The target is a WXG100 family type VII secretion target protein from Nonomuraea: MADLMTDMVPNPLYEALREAEQKITPLIENATRAIEQSYKEFHSGRIWVGPTAKLFDAQLELHRSRVVRAGADILEDIREKMAGLPRQVDEKQALALTRQYDLR

The starting design is a 94-residue minibinder: MTFEELARLFEAIDEQLERVGLYSGVSELEEEMLEFLSVALTAQAFREEAKESEESGGPITDEELQEVMERAERRNWRRLRELREIVRRQLRRR

A model of the two together, with the target as the first chain:
């Protein structure tokens, strides 16, 4: 009888994080792709020679690498927070989390 | 990708991260993208100036290079400023 009164539901914060990961992943992939295409177009210039061209190329590669790393870090932060959460909670906990994070 | 598309991308990322309480500032992703664009636009303008110098008879000197970089930066600073202001506006709305 008591177990019938304590129903478990999906954790609304876990589900919100999963949804955020799903929406952000393609945005990060699009940003990375655009950055890499722009770097390749820059790198294809035929008149670009000498030590200054190499300095610009190094700066572009540095920031390209940092964009990729920063994007991966965002996704890892989401996954790390999800890993610390129960997948299911009781209805009282679900209501509290919904209110705390203004979930729906 | 256009500057408008980039601004919408930043806004979408910030909105999702804010919903789940991960952070409330300009992300490192956004900062590095702005830095990449700053360097890329400067380099593009420099390539155009260097191409003109090469056609007029020789390799560019270090002094000419500095002048070209300064002109290229001025040419593109308005667009970079617009992007930075869009990002700052999003942060103030939190």
């Amino acid at each position: 009888m008591a177990d019938l009164m304590t129903d478990m539901v999906p954790n609304p914060l876990y589900e919100a994080l999963r949804e955020a990961e799903q929406k952000i992943t393609p945005l990060i992939e699009n940003a990375t792709r655009a950055i890499e295409q722009s770097y390749k177009e820059f790198h294809s210039g035929r008149i670009w020679v000498g030590p200054t061209a190499k300095l610009f190329d190094a700066q572009l590669e540095l920031h390209r690498s940092r964009v990729v790393r920063a994007g991966a870090d965002i996704l890892e932060d989401i996954r790390e927070k999800m890993a610390g959460l129960p997948r299911q909670v009781d209805e009282k906990q679900a209501l509290a989390l919904t209110r705390q994070y203004d979930l729906r | 990708m256009t500057f408008e598309e980039l601004a919408r991308l930043f806004e979408a990322i910030d909105e999702q991260l804010e919903r789940v309480g991960l952070y409330s500032g300009v992300s490192e992703l956004e900062e590095e993208m702005l830095e990449f664009l700053s360097v890329a636009l400067t380099a593009q303008a420099f390539r155009e100036e260097a191409k003109e110098s090469e056609e007029s008879g020789g390799p560019i000197t270090d002094e000419e290079l500095q002048e070209v970089m300064e002109r290229a930066e001025r040419r593109n600073w308005r667009r970079l400023r617009e992007l930075r202001e869009i990002v700052r506006r999003q942060l103030r709305r939190r």

The site is a long, largely hydrophobic strip along the target's helices. Binder helix 1 lies against target Ile24 and Leu27, and the following loop reaches target Ile78. Helix 2 runs from target Ile74 and Val67, past the polar target His63 and Arg66, to an aromatic patch of target Phe42, Trp48 and Phe56. Throughout, residues belong to the binder unless marked as the target's. All structures and binding outcomes here are computed rather than measured. Each mutant is built on, and compared with, the best design so far, called the working design.

In this model, p.Leu22Ile/p.Phe36Val/p.Arg47Leu appears to leave the binder much worse at binding the target. Phe36, in helix 2, sits among target Ile35, Ser38, Tyr39, Leu60, His63 and Arg64, whereas valine only grazes target Val67. Ile22 and Leu47 both find partners, so removal of the ring is the likeliest cause, though it is not tested alone.

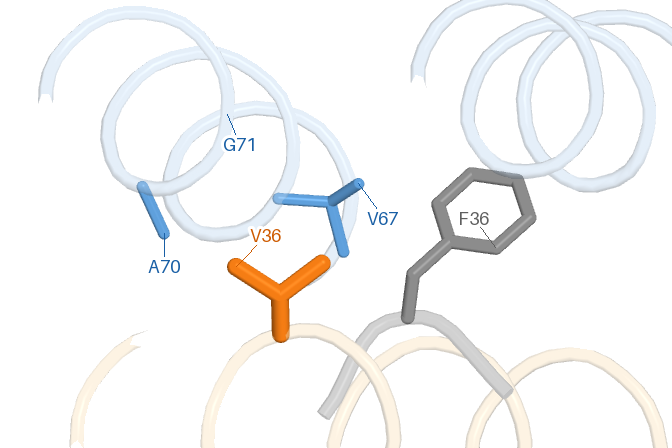
The p.Phe36Val edit near target Val67, Ala70 and Gly71, with the old binder laid onto the new pose, the old side chain gray, the new one orange and target residues blue. The close-ups each come from a single predicted structure, whose polar contacts are dashed; only those that persist from model to model count as bonds in the text.

If p.Leu22Thr/p.Val39Phe is made, the binder is predicted to bind the target worse. Phe39 keeps valine's contacts with target Gln59 and Leu60 and adds target Phe56 and His63, but Ala43 loses target Phe56. In the loop, the smaller, polar Thr22 gives up target Ile78. Either edit could be responsible.

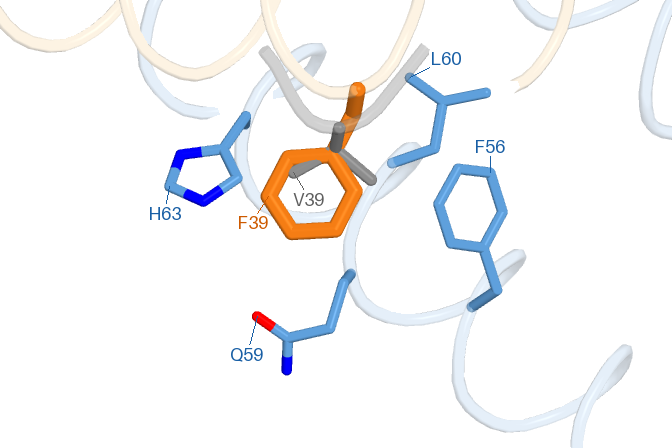
The p.Val39Phe edit beside target Phe56, Gln59, Leu60 and His63.

Mutant p.Leu17Phe/p.Arg47Trp, assessed against the target, shows a large loss in predicted affinity. Phe17 retains target Ile24 and Ile74 and adds target Ile78, while Trp47 meets target Trp48 as arginine did. The backbone hydrogen bond from Val20 to target Lys81 disappears, but the contacts do not readily explain so large a loss.

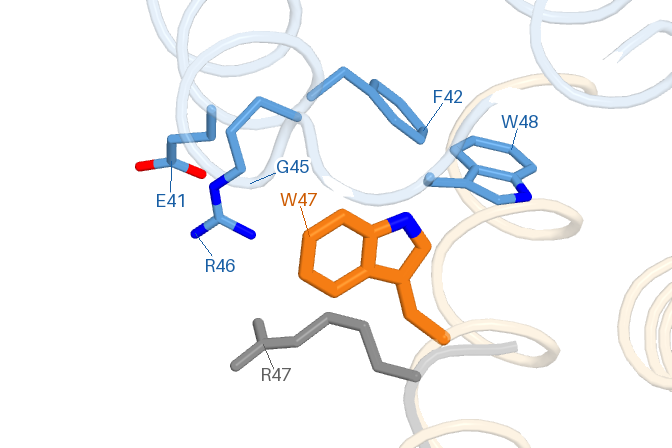
The p.Arg47Trp edit near target Phe42 and Trp48, with the old binder laid onto the new pose.

Introduced into the binder, p.Leu9Tyr/p.Leu22Ile/p.Glu32Asp gives a predicted affinity that is severely compromised. Asp32 keeps the charge of glutamate but, being one carbon shorter, seems unable to reach target His63 for a hydrogen bond. Tyr9 trades target Ala31 for target Asn30, and Ile22 gains target Lys81 as Val20 loses its bond there.

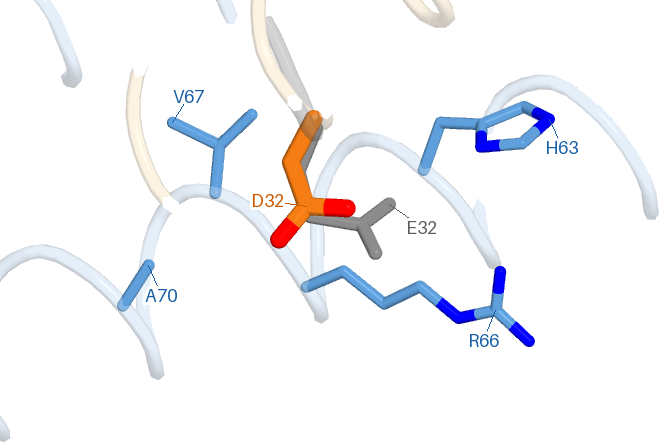
The p.Glu32Asp edit beside target His63, Arg66 and Val67.

In this model, p.Glu28Ile/p.Glu32Ile/p.Ala50Met appears to weaken binding greatly. Ile28 loses target Ala70, and Ile32 rests on target Val67 and Ala70 but cannot hydrogen-bond to target His63. Met50 gains target Trp48 without rescuing the mutant. This stretch of helix 2 may need its polar side chains.

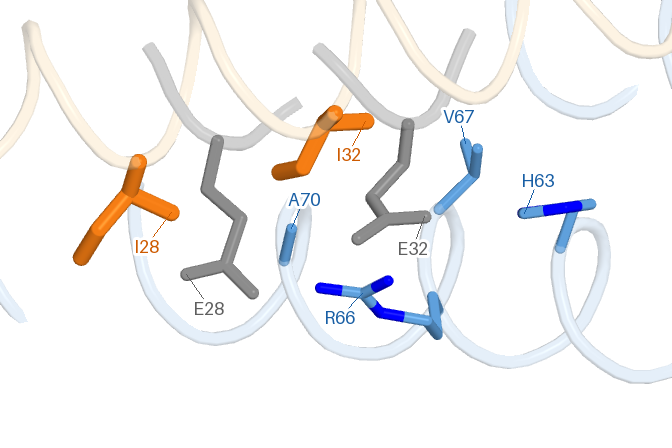
The p.Glu28Ile/p.Glu32Ile edits near target His63, Arg66, Val67 and Ala70.

If p.Leu9Ala/p.Ala43Met/p.Arg47Gly is made, the binder is expected to bind less well. Met43 extends beyond alanine's partners, target Phe42 and Phe56, to target Trp48, Asp57 and Leu60. However, Ala9 loses target Ala31, and Gly47 keeps little of arginine's contact with target Trp48. In this background, the truncations may cost more than methionine supplies.

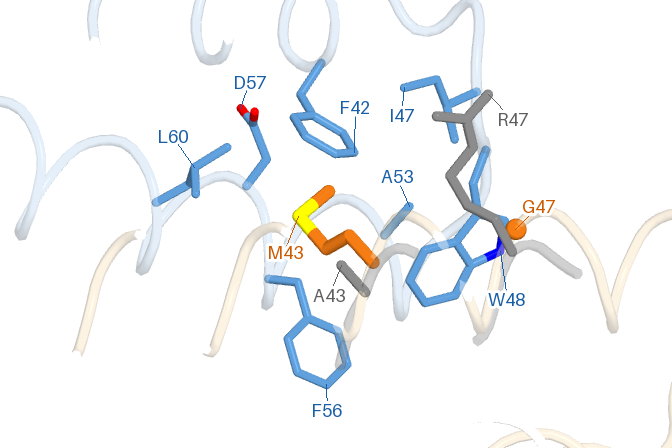
The p.Ala43Met/p.Arg47Gly edits among target Phe42, Trp48, Phe56 and Leu60.

Mutant p.Glu32Leu/p.Ala43Gly shows a large loss in computed affinity. Leu32 still lies against target Arg66 and Val67 but lacks the hydrogen bond to target His63. Gly43 scarcely reaches target Phe42 and Phe56, and glycine also tends to destabilize a helix. Both edits plausibly contribute.

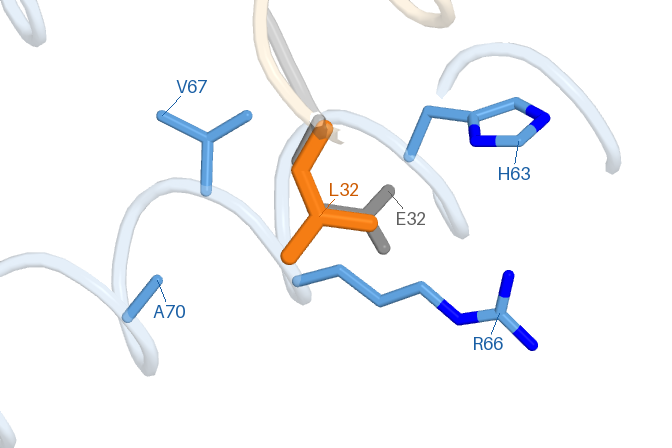
The p.Glu32Leu edit beside target His63, Arg66 and Val67.

Introduced into the binder, p.Gly21Ala/p.Leu29Ala gives a predicted affinity that is roughly conserved. Ala21 makes no lasting contact, and Ala29 exchanges target Val67, Ala70 and Ile74 for target Asp73. The binder shifts, bringing Val20 onto target Ile78 and Tyr23 onto target Leu13. These contacts may offset the lost packing and the broken bond between Val20 and target Lys81. The edits are not kept.

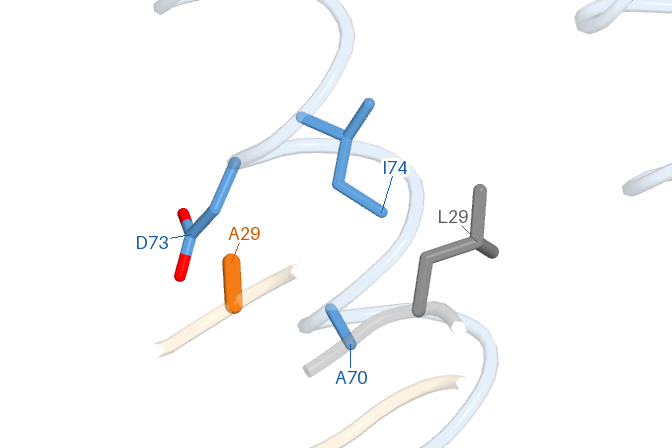
The p.Leu29Ala edit near target Ala70, Asp73 and Ile74, with the old binder laid onto the new pose.

In this model, p.Arg19Tyr/p.Glu32Thr appears to leave the binder far worse at binding. Tyr19 removes a positive charge near target Lys23 and hydrogen-bonds to the backbone of target Arg104, both seemingly helpful. Yet Thr32 loses the bond to target His63, and Val20 its bond to target Lys81. Glu35 now engages target His63 and Arg66, apparently without making up the difference.

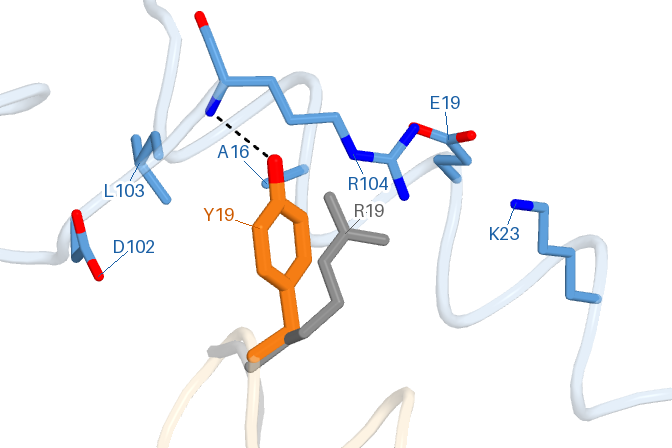
The p.Arg19Tyr edit near target Ala16, Lys23, Leu103 and Arg104.

If p.Ile13Tyr/p.Arg47Met is made, binding is predicted to weaken. The binder changes position: residue 13 moves from target Leu27 to target Ile24 and Ile74, and residue 47 from target Trp48 to target Ser38 and Tyr39. Gln16 loses target Lys23 and Ile24, suggesting that the bulky tyrosine disturbs the seating of helix 1.

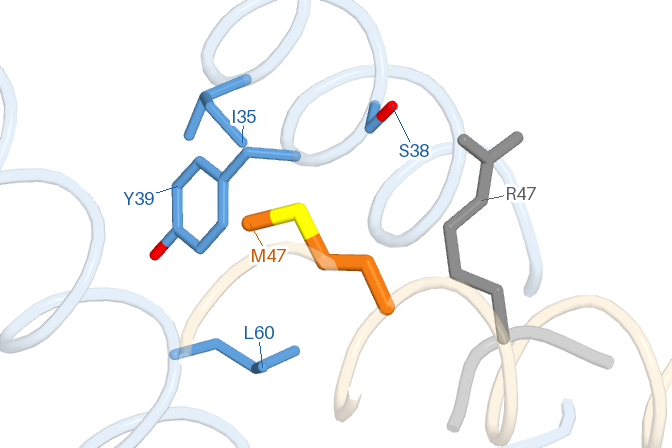
The p.Arg47Met edit near target Ser38 and Tyr39, with the old binder laid onto the new pose.

Mutant p.Leu22Trp/p.Leu29Met/p.Ala40Ser shows a steep loss in predicted affinity. In the working design, Leu22 and Leu29 cover the hydrophobic surface from target Val67 to target Ile78, and Ala40 brushes target Leu60. The mutant cannot be placed reliably on the target, so its contacts offer no explanation.

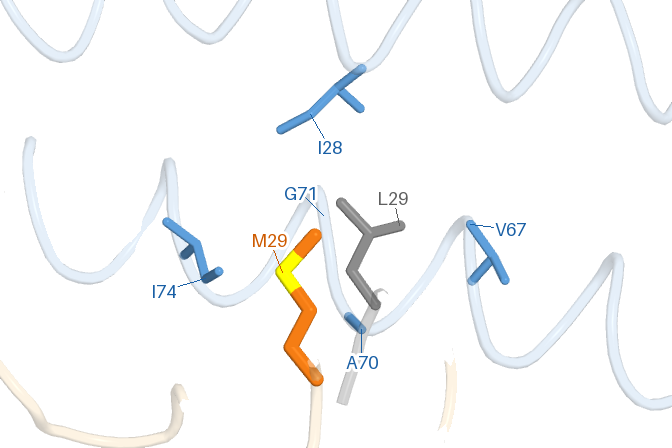
The p.Leu29Met edit with target Val67, Ala70 and Ile74.

Introduced into the binder, p.Arg47Gly/p.Ser56Arg gives a modelled affinity that is compromised. Gly47 largely gives up target Trp48, while neither side chain at position 56 holds a contact. Lost packing or a more flexible helix 2 could account for this, although an indirect effect of Arg56 remains possible.

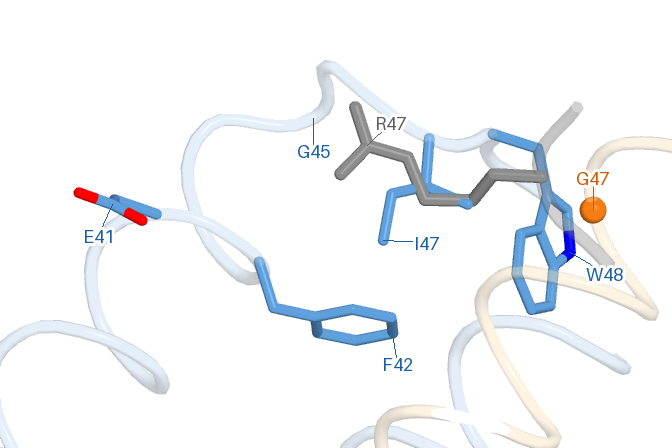
The p.Arg47Gly edit near target Phe42, Ile47 and Trp48.

In this model, p.Leu22Phe/p.Glu32Arg/p.Glu35Asp appears to make binding much poorer. Arg32 loses the hydrogen bond to target His63 and brings a positive charge beside target Arg66, probably an unfavorable pairing. Asp35 stays on target His63 and Phe22 adds target Asp77, but Leu17 parts from target Ile74.

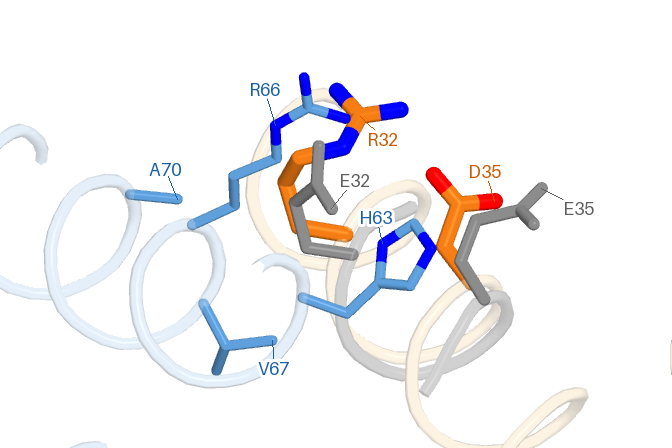
The p.Glu32Arg/p.Glu35Asp edits beside target His63, Arg66 and Val67.

If p.Leu22Gln/p.Glu32Ser is made, the binder is expected to bind worse. Polar Gln22 leaves hydrophobic target Ile78 for target Lys81. Ser32 remains against target Arg66 and Val67 without bonding to target His63, which suggests that polarity alone cannot replace glutamate's reach and charge.

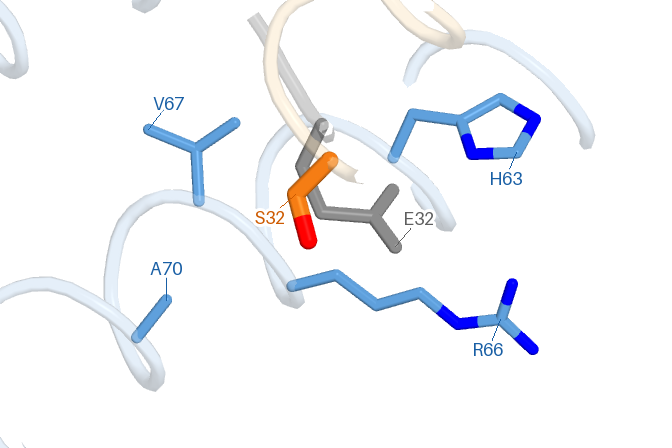
The p.Glu32Ser edit beside target His63, Arg66 and Val67.

Mutant p.Gln16Val/p.Glu35Phe/p.Leu65Ile shows a large loss in modelled affinity. Val16 trades target Lys23 for target Ala20, Phe35 stays on target His63, and Ile65, in helix 3, reaches target Trp48. Val20 loses its bond to target Lys81. Valine's low helix propensity and the removal of an acid near target Arg66 are both possible causes.

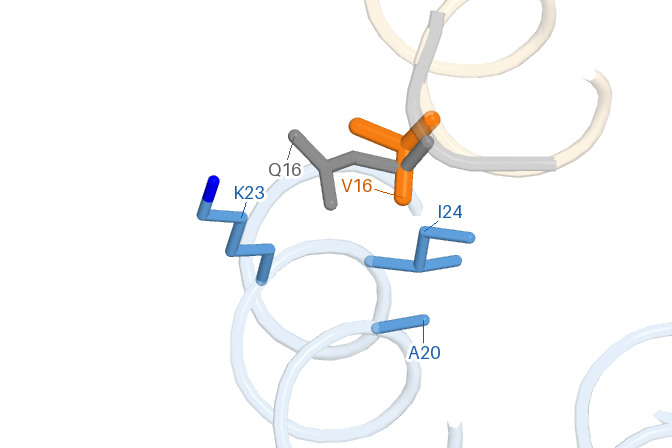
The p.Gln16Val edit beside target Ala20, Lys23 and Ile24.

Introduced into the binder, p.Phe10Val/p.Val39Leu gives a predicted affinity that is improved. Leu39 keeps target Gln59 and Leu60 and adds target Phe56, while Ala43 gains target Trp48 and Phe46 withdraws from the aromatic patch. Phe39 also reached target Phe56, in a losing mutant, so leucine's fit and helix preference may matter more than that contact alone. Position 10 has no stable target contact before or after, but could act through the fold. This mutant becomes the working design.

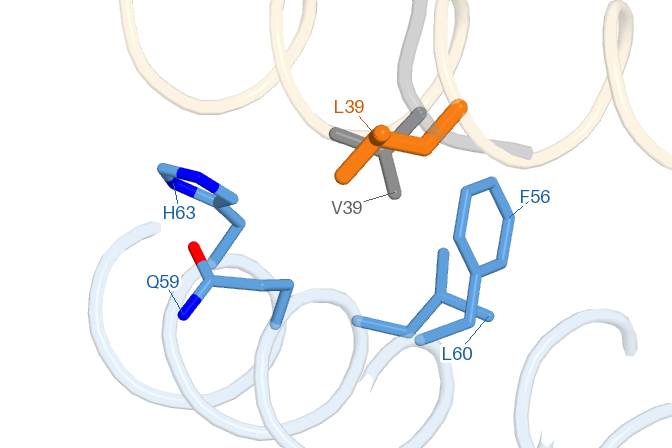
The p.Val39Leu edit beside target Phe56, Gln59 and Leu60.

In this model, p.Gln16Leu/p.Ala45Gln/p.Arg47Gly appears to leave the binder better at binding the target. Leu16 keeps glutamine's partners, and its nonpolar side chain may better suit target Ile24 and the carbon stem of target Lys23. Position 45 remains out of contact. Arg47, which now rests on target Ile47 rather than target Trp48, loses that contact as glycine, and Glu32 loses a salt bridge to target Arg66. No single edit can be credited, and all three are carried forward.

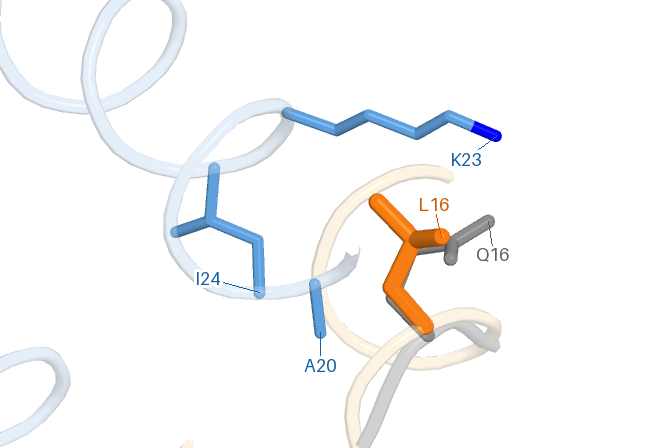
The p.Gln16Leu edit beside target Ala20, Lys23 and Ile24.

If p.Leu9Ala/p.Ala40Leu/p.Ala43Met is made, the binder is predicted to bind better. Ala9 gives up most of leucine's contact with target Leu27 and Ala31. Leu40, however, settles against target Phe42 and Leu60, and Met43 again spreads across the aromatic patch. Ala9, Met43 and Gly47 together lowered the predicted affinity of the starting design, so their value appears to depend on context, perhaps on neighboring Leu39 and Leu40. These edits join the working design.

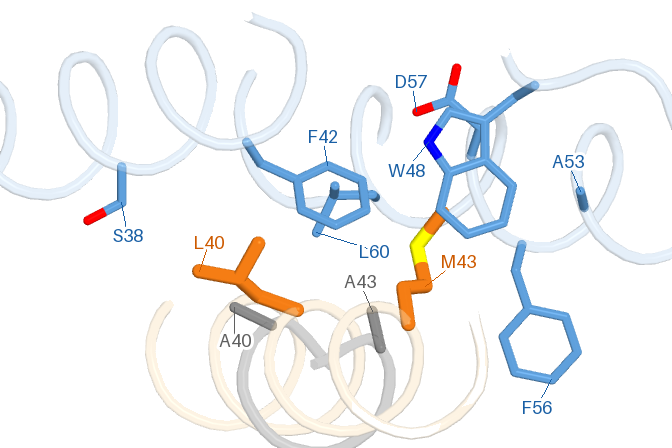
The p.Ala40Leu/p.Ala43Met edits among target Phe42, Trp48, Phe56 and Leu60.

Mutant p.Leu6Asp/p.Glu35Phe shows a large loss in predicted affinity. Leu6 rests on target Ala31, whereas the charged Asp6 makes no lasting contact. Phe35 stays on target His63, while Leu39 loses target Phe56. Both mutants containing Phe35 fare badly, but neither separates it from its companion edits.

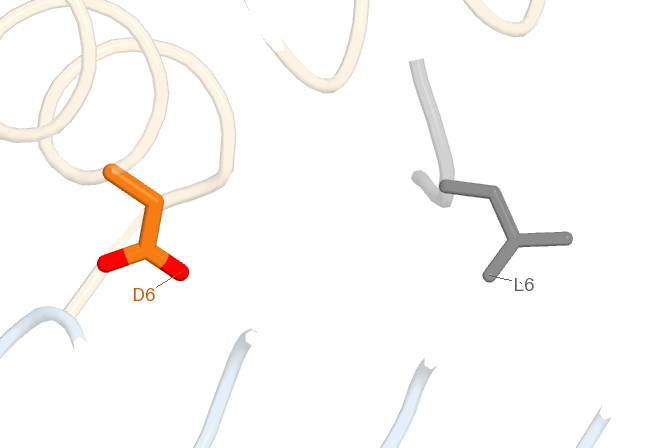
The p.Leu6Asp edit, with the old binder laid onto the new pose and no target residue near enough to draw.

The best design overall carries p.Leu9Ala/p.Phe10Val/p.Gln16Leu/p.Val39Leu/p.Ala40Leu/p.Ala43Met/p.Ala45Gln/p.Arg47Gly. It is predicted to bind far better than the starting design, and its interface is modelled with confidence.

Its sequence is: MTFEELARAVEAIDELLERVGLYSGVSELEEEMLEFLSLLLTMQQFGEEAKESEESGGPITDEELQEVMERAERRNWRRLRELREIVRRQLRRR

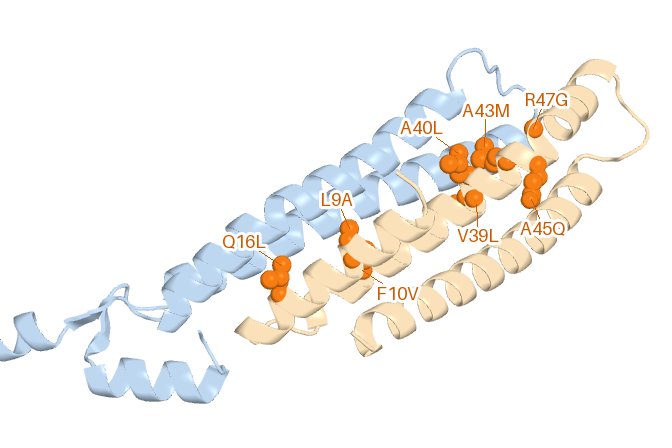
The final complex, with the target pale blue, the binder pale orange and side chains that differ from the start as orange spheres.

Against this target, the predictions favor a continuous hydrophobic face on helix 2: an aromatic ring at position 36, leucines at 39 and 40 around target Leu60, and a long, flexible methionine at 43 across target Phe42, Trp48 and Phe56. In helix 1 and the loop, they favor aliphatic side chains at 6, 13, 16, 17, 20 and 22, facing the surface around target Ile24, Leu27, Ala31 and Ile78. Between these regions they favor glutamate at 32, hydrogen-bonded to target His63, and glutamate at 35. Every replacement of Glu32 loses that bond and accompanies weaker predicted binding, although always alongside other edits.

The predictions argue against shrinking Phe36, placing a charge at position 6, or introducing aromatic rings at 13, 17, 22 or 35, with the same caution about combined edits. Small residues at 9 and 47 appear acceptable only in some backgrounds. Added contacts alone do not ensure a predicted gain: the favored designs fill out the hydrophobic face while preserving the hydrogen bonds to target His63 and Lys81.